# Side-chain recognition between a minibinder and an Imm1 family immunity protein

The target is an Imm1 family immunity protein from Kineosporia.

Target sequence: MTSTPSEASSATGRNGGGRRSPLMLQWSRDESSGMPLEALVADRSELAAVLARIQAQAGQEGIGSMVHVWAPGTLHDVGPGPQEPEVHIETVIGDPAGAGLRWLGEVDALQAFNPDRIAPQGPITFDNCGNADEFPPSVFRLTLTDVQDILTEYLETGNRTATLAWTSLAFMGDPEP

Starting binder sequence: MSEELKKLEKYYLEGLKRIEDRFEERVKKLAEKRGGNSDPFRILYELLRGRYDFHAGVLTVRYALKVKEEKEKQ

The two are predicted to dock like this:
């Protein structure tokens, strides 16, 4: 029925203490400030709207965009004791061939994939906060809906979803030349 | 230098130190888990390095913008 459970999918995704925390999404780059564009999203409706905006921008520019996603404790500031995220999500959306997502945990790194989807023919070039970057095609086995589902579950529960398959970037499932 | 600018600098330096200390702690745990000479360690180290560099970079730009804003108020 669903993906096979795997020990590689056991990377730590710690709950945010049982209450919802907003997510920071950062992408592209404002050249005047050097900051990425950013949005704080507090619920699934705001998340969907920001993802749709990023998707539309990518379509207009003809290049997909990497979005850095994390749940900061103090969201805006050089302030007292800035909090580090325990998880950093890298997701590329906006390319017509597919989306990709990497979950960077404390001592592991995982790539999500939908077993029903086939990788595109070649590597995908995308914008990473103002710099061209490229991933192998095996990264791009998600739809935008899959990405939105992963991020929604993380936003609402603090957990990495079990409804998609995950493979380790360091061991198996990495694209080999 | 105003008290507000001094406070911003203190918090920035403390934030950078926390990021650097946490990175070093996680590299140590990674080496313990994977072996410090292994291919998995090398791959994960680079991903971990990129993650912490991204956060340090964002903190640094935010600090610069906050300093600019504070100087404009003065």
């Amino acid at each position: 029925m669903t993906s096979t459970p795997s020990e590689a999918s056991s990377a730590t995704g710690r709950n945010g203490g049982g209450r919802r925390s907003p997510l920071m999404l950062q992408w592209s780059r404002d050249e005047s400030s050097g900051m990425p564009l950013e949005a704080l999203v507090a619920d699934r409706s705001e998340l969907a709207a920001v993802l749709a905006r990023i998707q539309a921008q990518a379509g207009q520019e003809g290049i997909g965009s990497m979005v850095h996603v994390w749940a900061p404790g103090t969201l805006h500031d050089v302030g007292p004791g800035p909090q580090e995220p325990e998880v950093h999500i890298e997701t590329v959306i906006g390319d017509p061939a597919g989306a990709g997502l990497r979950w960077l945990g404390e001592v592991d790194a995982l790539q999500a994939f939908n077993p029903d989807r086939i990788a595109p023919q070649g590597p995908i070039t995308f914008d990473n906060c103002g710099n061209a970057d490229e991933f192998p095609p095996s990264v791009f086995r998600l739809t935008l809906t899959d990405v939105q589902d992963i991020l929604t579950e993380y936003l609402e529960t603090g957990n990495r979803t079990a409804t998609l398959a995950w493979t380790s970037l360091a061991f198996m499932g990495d694209p080999e030349p | 230098m105003s008290e507000e600018l001094k406070k911003l600098e203190k918090y920035y330096l403390e934030g950078l130190k926390r990021i650097e200390d946490r990175f070093e702690e996680r590299v140590k745990k990674l080496a313990e888990k994977r072996g410090g000479n292994s291919d998995p360690f090398r791959i994960l180290y680079e991903l971990l390095r990129g993650r912490y560099d991204f956060h340090a970079g964002v903190l640094t730009v935010r600090y610069a913008l906050k300093v600019k804003e504070e100087k404009e108020k003065q």

All structures and binding changes described here are computed predictions, not experimental observations.

## Candidate 1: F to Y at position 54

Predicted binding improves after the substitution of F to Y at position 54, in the binder's second helix. The phenylalanine of the starting design rests against target Q26, H68 and H88. Tyrosine keeps the histidine contacts, reaches target W70 and forms a hydrogen bond to Q26. Its hydroxyl probably helps by satisfying a polar partner while the ring stays in aromatic surroundings, although contacts also shift around target F171. This candidate becomes the reference, the design on which further substitutions are made.

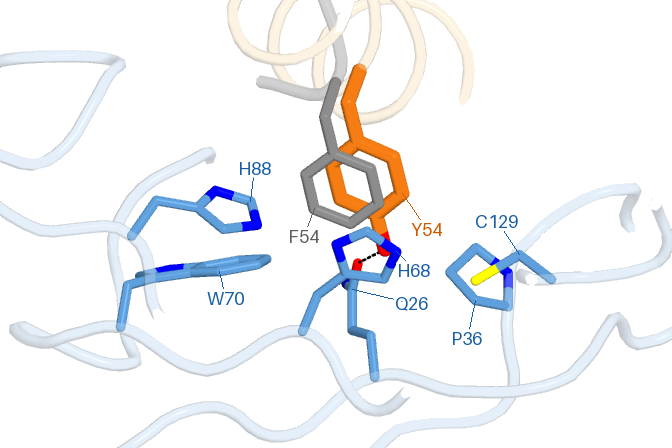
F to Y at position 54, with the old side chain in gray, the new one in orange and target Q26, P36, H68, W70, H88 and C129 in blue. In every panel, a dashed line is a polar contact in that particular model; the text goes by what most predictions agree on, which may be fewer bonds.

## Candidate 2: Y to K at position 52

The predicted effect of Y to K at position 52, in the second helix, is strongly negative. Binder Y52 lies against target E84 and hydrogen bonds to it. Lysine could in principle pair with that glutamate, but the variant cannot be placed reliably on the target. A complementary charge appears to be no replacement for the tyrosine, which stays.

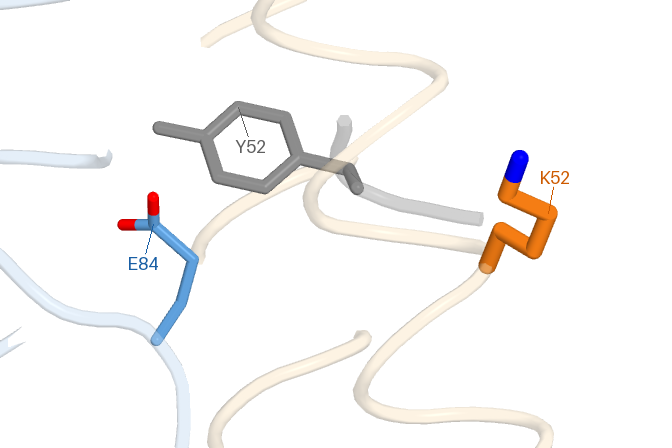
Y to K at position 52 beside target E84, with the variant laid onto the earlier design's pose.

## Candidate 3: Y to H at position 54

All told, the variant with Y to H at position 54 is predicted to bind much more weakly. Tyrosine links target Q26 with the rings of H68, W70 and H88, whereas histidine yields no dependable bound arrangement. Its smaller, more polar ring may be unable to supply both the packing and the reach. The reference keeps Y54.

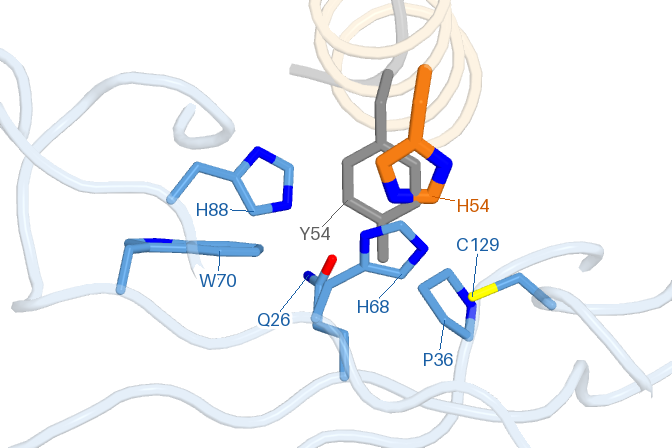
Y to H at position 54 among target Q26, P36, H68, W70, H88 and C129.

## Candidate 4: R to M at position 62

In the variant with R to M at position 62, the modelled interaction is greatly weakened. From the second helix, binder R62 forms a salt bridge with target E38 and touches target M35 and H76. Methionine offers a long side chain without the charge. Loss of the ion pair is a likely cause, though the variant's placement is too uncertain to confirm it. R62 is retained.

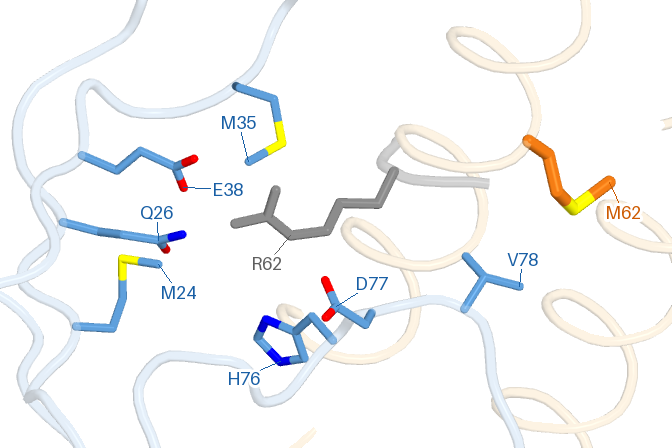
R to M at position 62, overlaid on the earlier pose, with target M24, Q26, M35, E38, H76, D77 and V78.

## Candidate 5: Y to W at position 11

Computed binding improves after Y to W at position 11, in the first helix. The tyrosine lies along target loop residues V78, G79 and P80, yet tryptophan makes no lasting contact with the target. Binder L8, R18 and I19 also lose contacts along that loop, while binder L30 and K33 meet target V107 and binder P40 meets target F171. The gain may come from a reseating of the binder, since the tryptophan's own contacts do not explain it. This candidate becomes the reference.

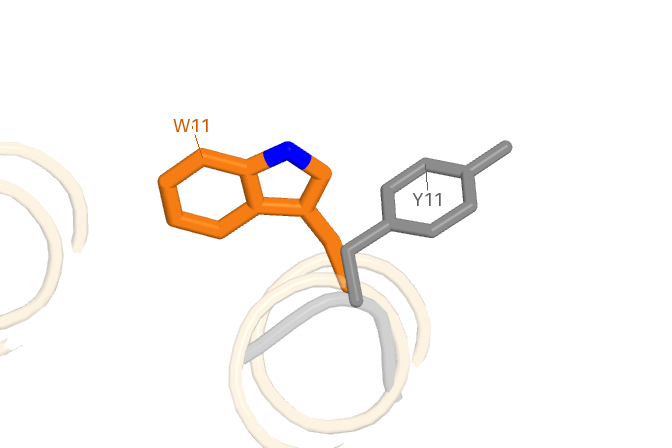
Y to W at position 11, with the old binder laid onto the new pose and no target residue near enough to draw.

## Candidate 6: D to K at position 39

The effect of D to K at position 39 on predicted binding is sharply negative. This second-helix aspartate has no stable partner on the target, and the lysine variant finds no well-defined binding position. Contacts do not account for the loss, although reversing a charge could disturb the binder's own helix. The substitution is dropped.

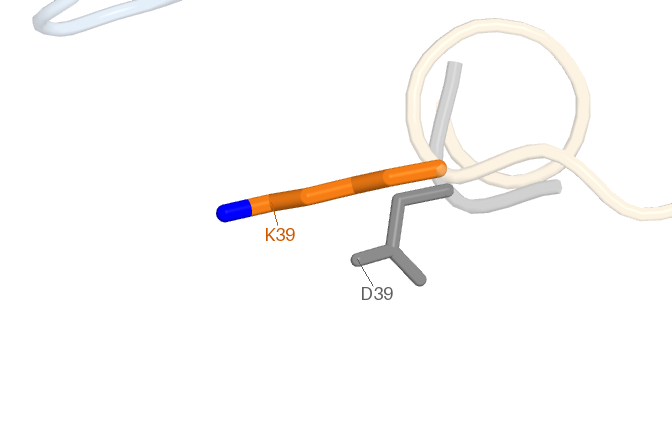
D to K at position 39, overlaid on the earlier pose, with no target residue within drawing range.

## Candidate 7: K to E at position 29

The variant with K to E at position 29 is expected to bind far more weakly. Binder K29, in the first helix, forms a salt bridge with target E106. Glutamate puts a negative charge beside that same carboxylate, and contacts rearrange around target D108, A170 and F171. Turning attraction into repulsion is the simplest explanation. The reference keeps K29.

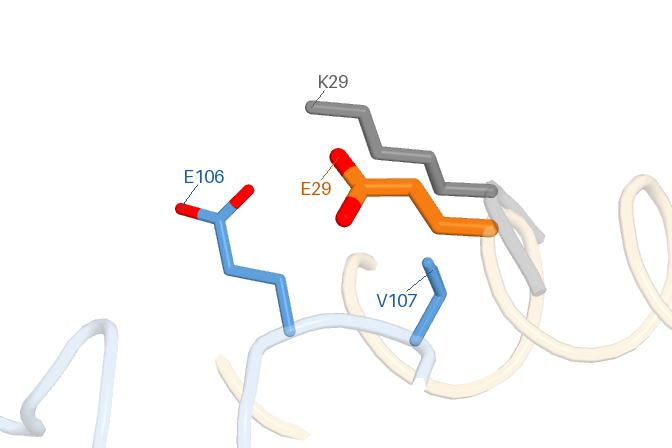
K to E at position 29 beside target E106 and V107.

## Candidate 8: Y to Q at position 54

With Y to Q at position 54, the predicted interaction is severely weakened. In the reference, Y54 hydrogen bonds to target Q26 and nestles among target H68, W70, H88 and C129. The glutamine variant has no trustworthy bound structure. An amide can form hydrogen bonds but lacks a broad ring face, which suggests that polarity alone is insufficient here. The reference is unchanged.

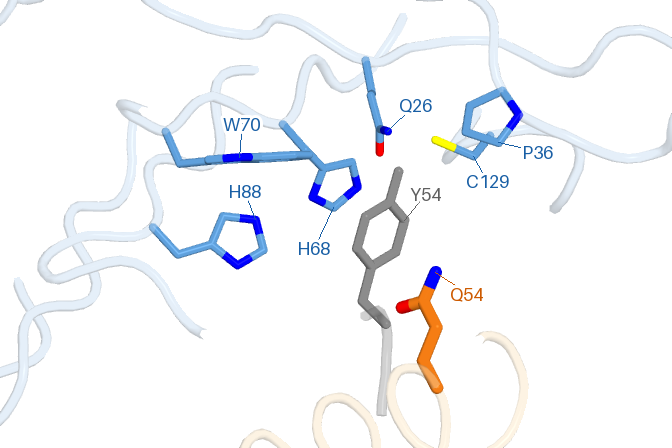
Y to Q at position 54 with target Q26, P36, H68, W70, H88 and C129.

## Candidate 9: Y to I at position 54

Modelled binding deteriorates steeply after Y to I at position 54. The tyrosine's hydrogen bond and ring contacts give way to an unresolved binding mode. Isoleucine is hydrophobic, but its short, branched shape probably fits poorly against the target's histidines and tryptophan. Tyrosine stays.

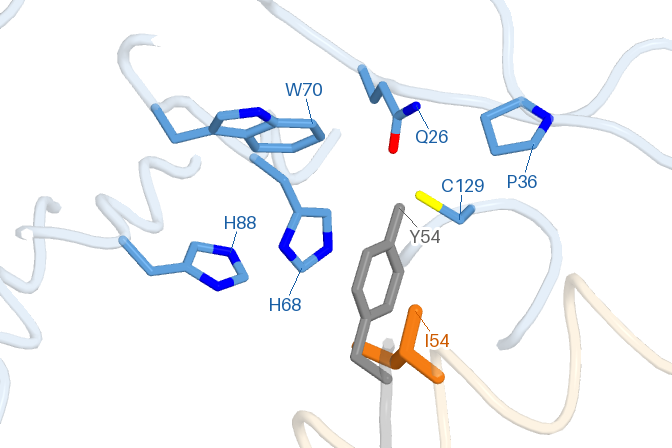
Y to I at position 54 near target Q26, P36, H68, W70, H88 and C129.

## Candidate 10: Y to A at position 54

The computed effect of Y to A at position 54 is strongly negative. Alanine removes both the hydroxyl that meets target Q26 and the ring that meets target H68, W70 and H88, and no reliable complex emerges. Together with the other replacements, this suggests that the site needs a large aromatic side chain. The substitution is discarded.

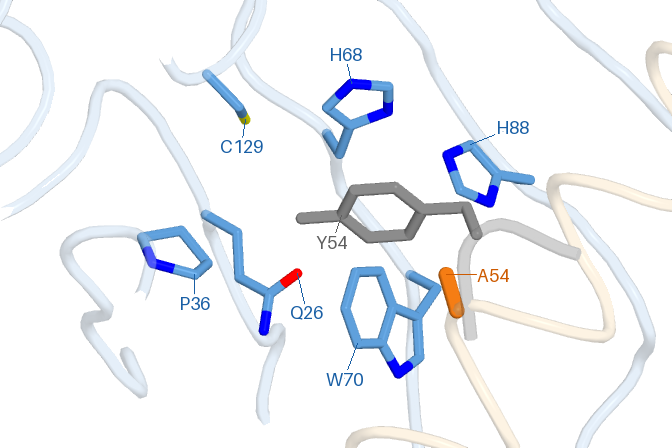
Y to A at position 54 alongside target Q26, P36, H68, W70, H88 and C129.

## Candidate 11: R to Y at position 51

Overall, the variant with R to Y at position 51 is predicted to bind much more weakly. Binder R51, in the second helix, hydrogen bonds to the backbone of target P85, E86, L104 and G105 and leans on H88 and L104. Tyrosine keeps only the contact with target H88, which binder Y54 and H55 both lose. Arginine's guanidinium can donate hydrogen bonds in several directions, a role that a lone hydroxyl seems unable to fill. R51 remains.

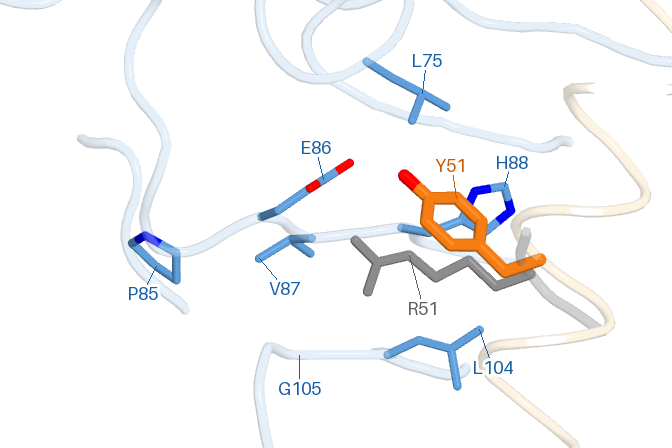
R to Y at position 51 with target L75, P85, E86, V87, H88, L104 and G105.

## Candidate 12: L to Q at position 30

In the variant with L to Q at position 30, the computed interaction is greatly weakened. This first-helix leucine makes a nonpolar contact with target V107, while glutamine leaves the binder's placement in doubt. A polar amide is probably a poor partner for valine, and it may also unsettle the binder's own packing. The reference keeps L30.

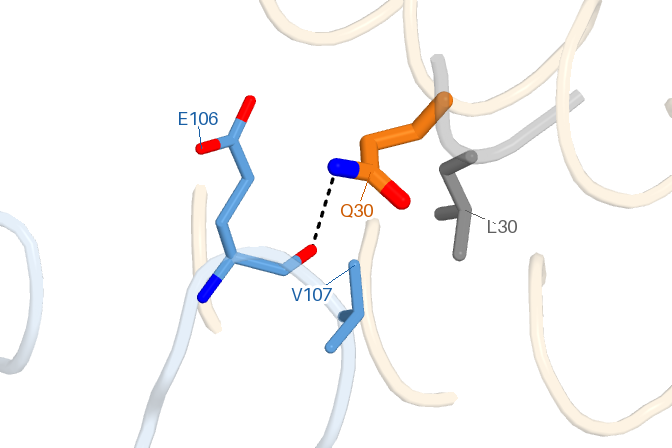
L to Q at position 30 beside target E106 and V107.

## Candidate 13: R to I at position 62

Predicted binding deteriorates sharply after R to I at position 62. The arginine lies against target M35 and pairs with target E38, whereas the isoleucine variant adopts no convincing bound position. As with methionine, a nonpolar side chain seems unable to make up for the missing charge. Arginine is retained.

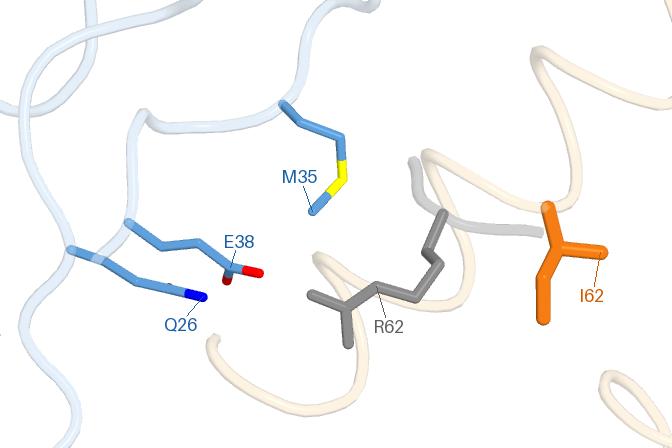
R to I at position 62, overlaid on the earlier pose, with target Q26, M35 and E38.

## Candidate 14: I to L at position 43

The modelled effect of I to L at position 43, in the second helix, is strongly negative. Isoleucine touches target A170, but leucine touches target F171 instead. Binder P40 loses its own contact with F171, and binder R51 loses its hydrogen bonds to the backbone of target E86 and G105. A mere change in branching may thus shift the helix enough to disturb a polar network farther along. I43 stays.

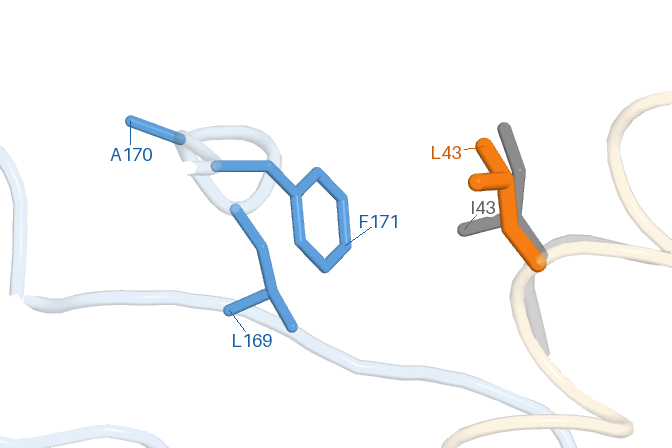
I to L at position 43 beside target L169, A170 and F171.

## Candidate 15: I to L at position 19

All told, the variant with I to L at position 19 is predicted to bind more strongly. This first-helix isoleucine only grazes target E84, whereas leucine settles against it. Binder R26 and R51 gain salt bridges to E84 and binder R34 reaches target F171, although binder K33 leaves target V107. Leucine's shape may help position the glutamate for those ion pairs, and leucine generally suits a helix better than isoleucine. This candidate becomes the reference.

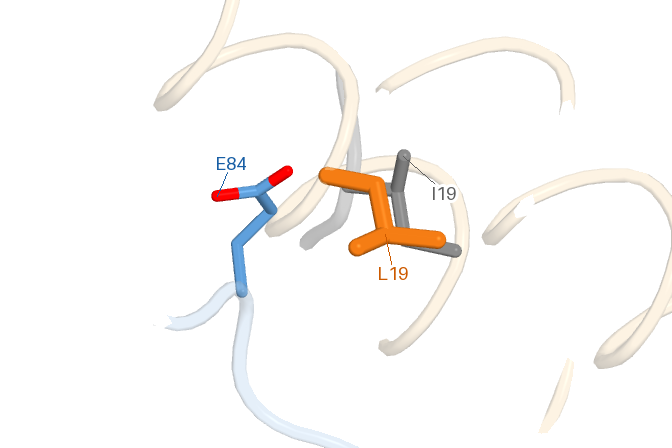
I to L at position 19 beside target E84.

## Candidate 16: D to K at position 39, with L19 present

When D to K at position 39 is made on the new reference, the predicted interaction is again greatly weakened. Neither side chain holds a persistent target contact, but binder R34 and P40 both lose touch with target F171. The aspartate may therefore act indirectly, supporting the local shape where the binder's helices join. D39 is kept.

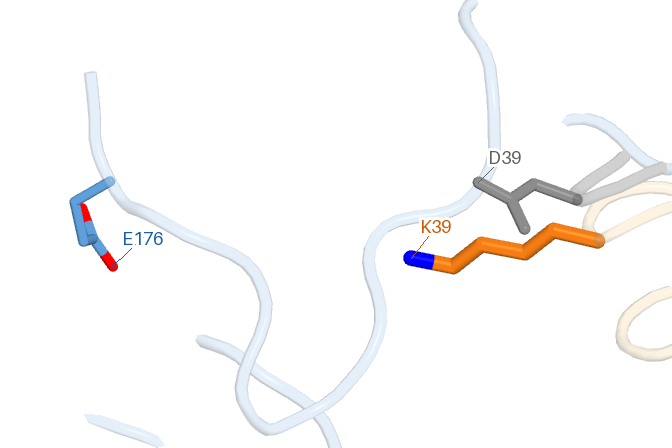
D to K at position 39 with target E176.

## Candidate 17: Y to R at position 52

Computed binding deteriorates after Y to R at position 52. In this reference the tyrosine has no consistent target contact, and arginine only brushes target E84. Target F171 exchanges binder R34 and P40 for binder I43 and L47, and I43 leaves target A170. Since lysine is also unfavorable here, the ring may support the binder's structure, or extra positive charge next to binder R51 may be unwelcome. Y52 stays.

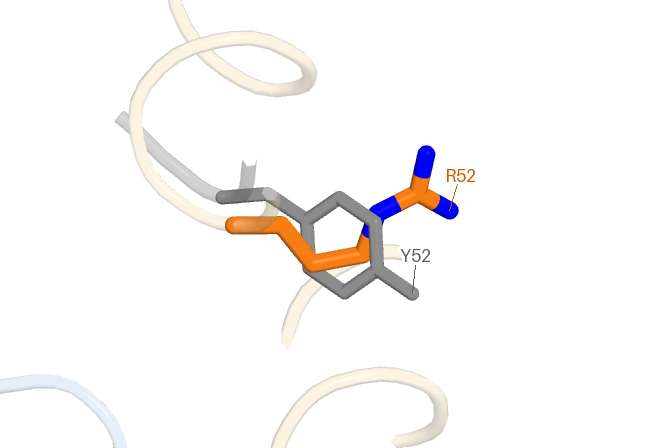
Y to R at position 52, with no target residue close enough to draw.

## The resulting design

The best design is candidate 15, which combines F to Y at position 54, Y to W at position 11 and I to L at position 19. It is predicted to bind far better than the starting design, and its interface is modelled with confidence.

Final binder sequence: MSEELKKLEKWYLEGLKRLEDRFEERVKKLAEKRGGNSDPFRILYELLRGRYDYHAGVLTVRYALKVKEEKEKQ

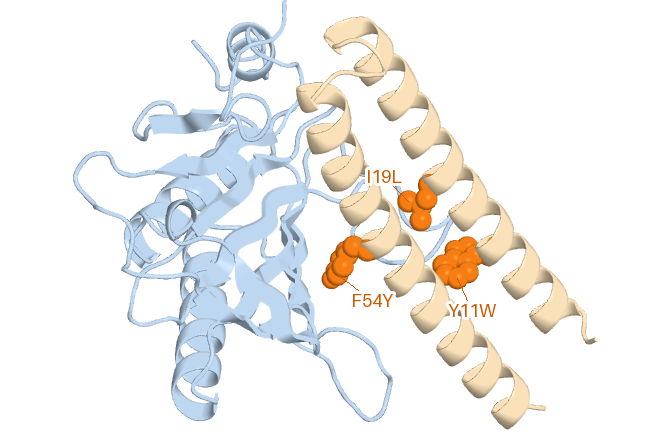
The whole final complex, with the target in pale blue, the binder in pale orange and the side chains that differ from the start as orange spheres.

## What the target wants from a binder

The predictions favor an interface built around the binder's second helix. Position 54 calls for tyrosine, which combines packing among target H68, W70 and H88 with a hydrogen bond to target Q26. Arginine is preferred at position 51, to engage the target's backbone, and at position 62, to pair with target E38. Isoleucine suits position 43, against target A170. Binder H55 adjoins target W70 and H88, binder L44 and L47 cover target A170 and L169, and binder V58, V61 and L65 gather at target M35, though these positions are untested.

On the first helix, the predictions favor leucine at positions 19 and 30, against target E84 and V107, and positive side chains near target E84 and E106. Tryptophan is favored at position 11, apparently for indirect reasons.

They disfavor smaller or nonaromatic residues at position 54, tyrosine at 51, nonpolar residues at 62, leucine at 43, glutamine at 30 and negative charge at 29. Positive charge is also best avoided at positions 39 and 52, where the binder's aspartate and tyrosine appear to matter even without a lasting hold on the target.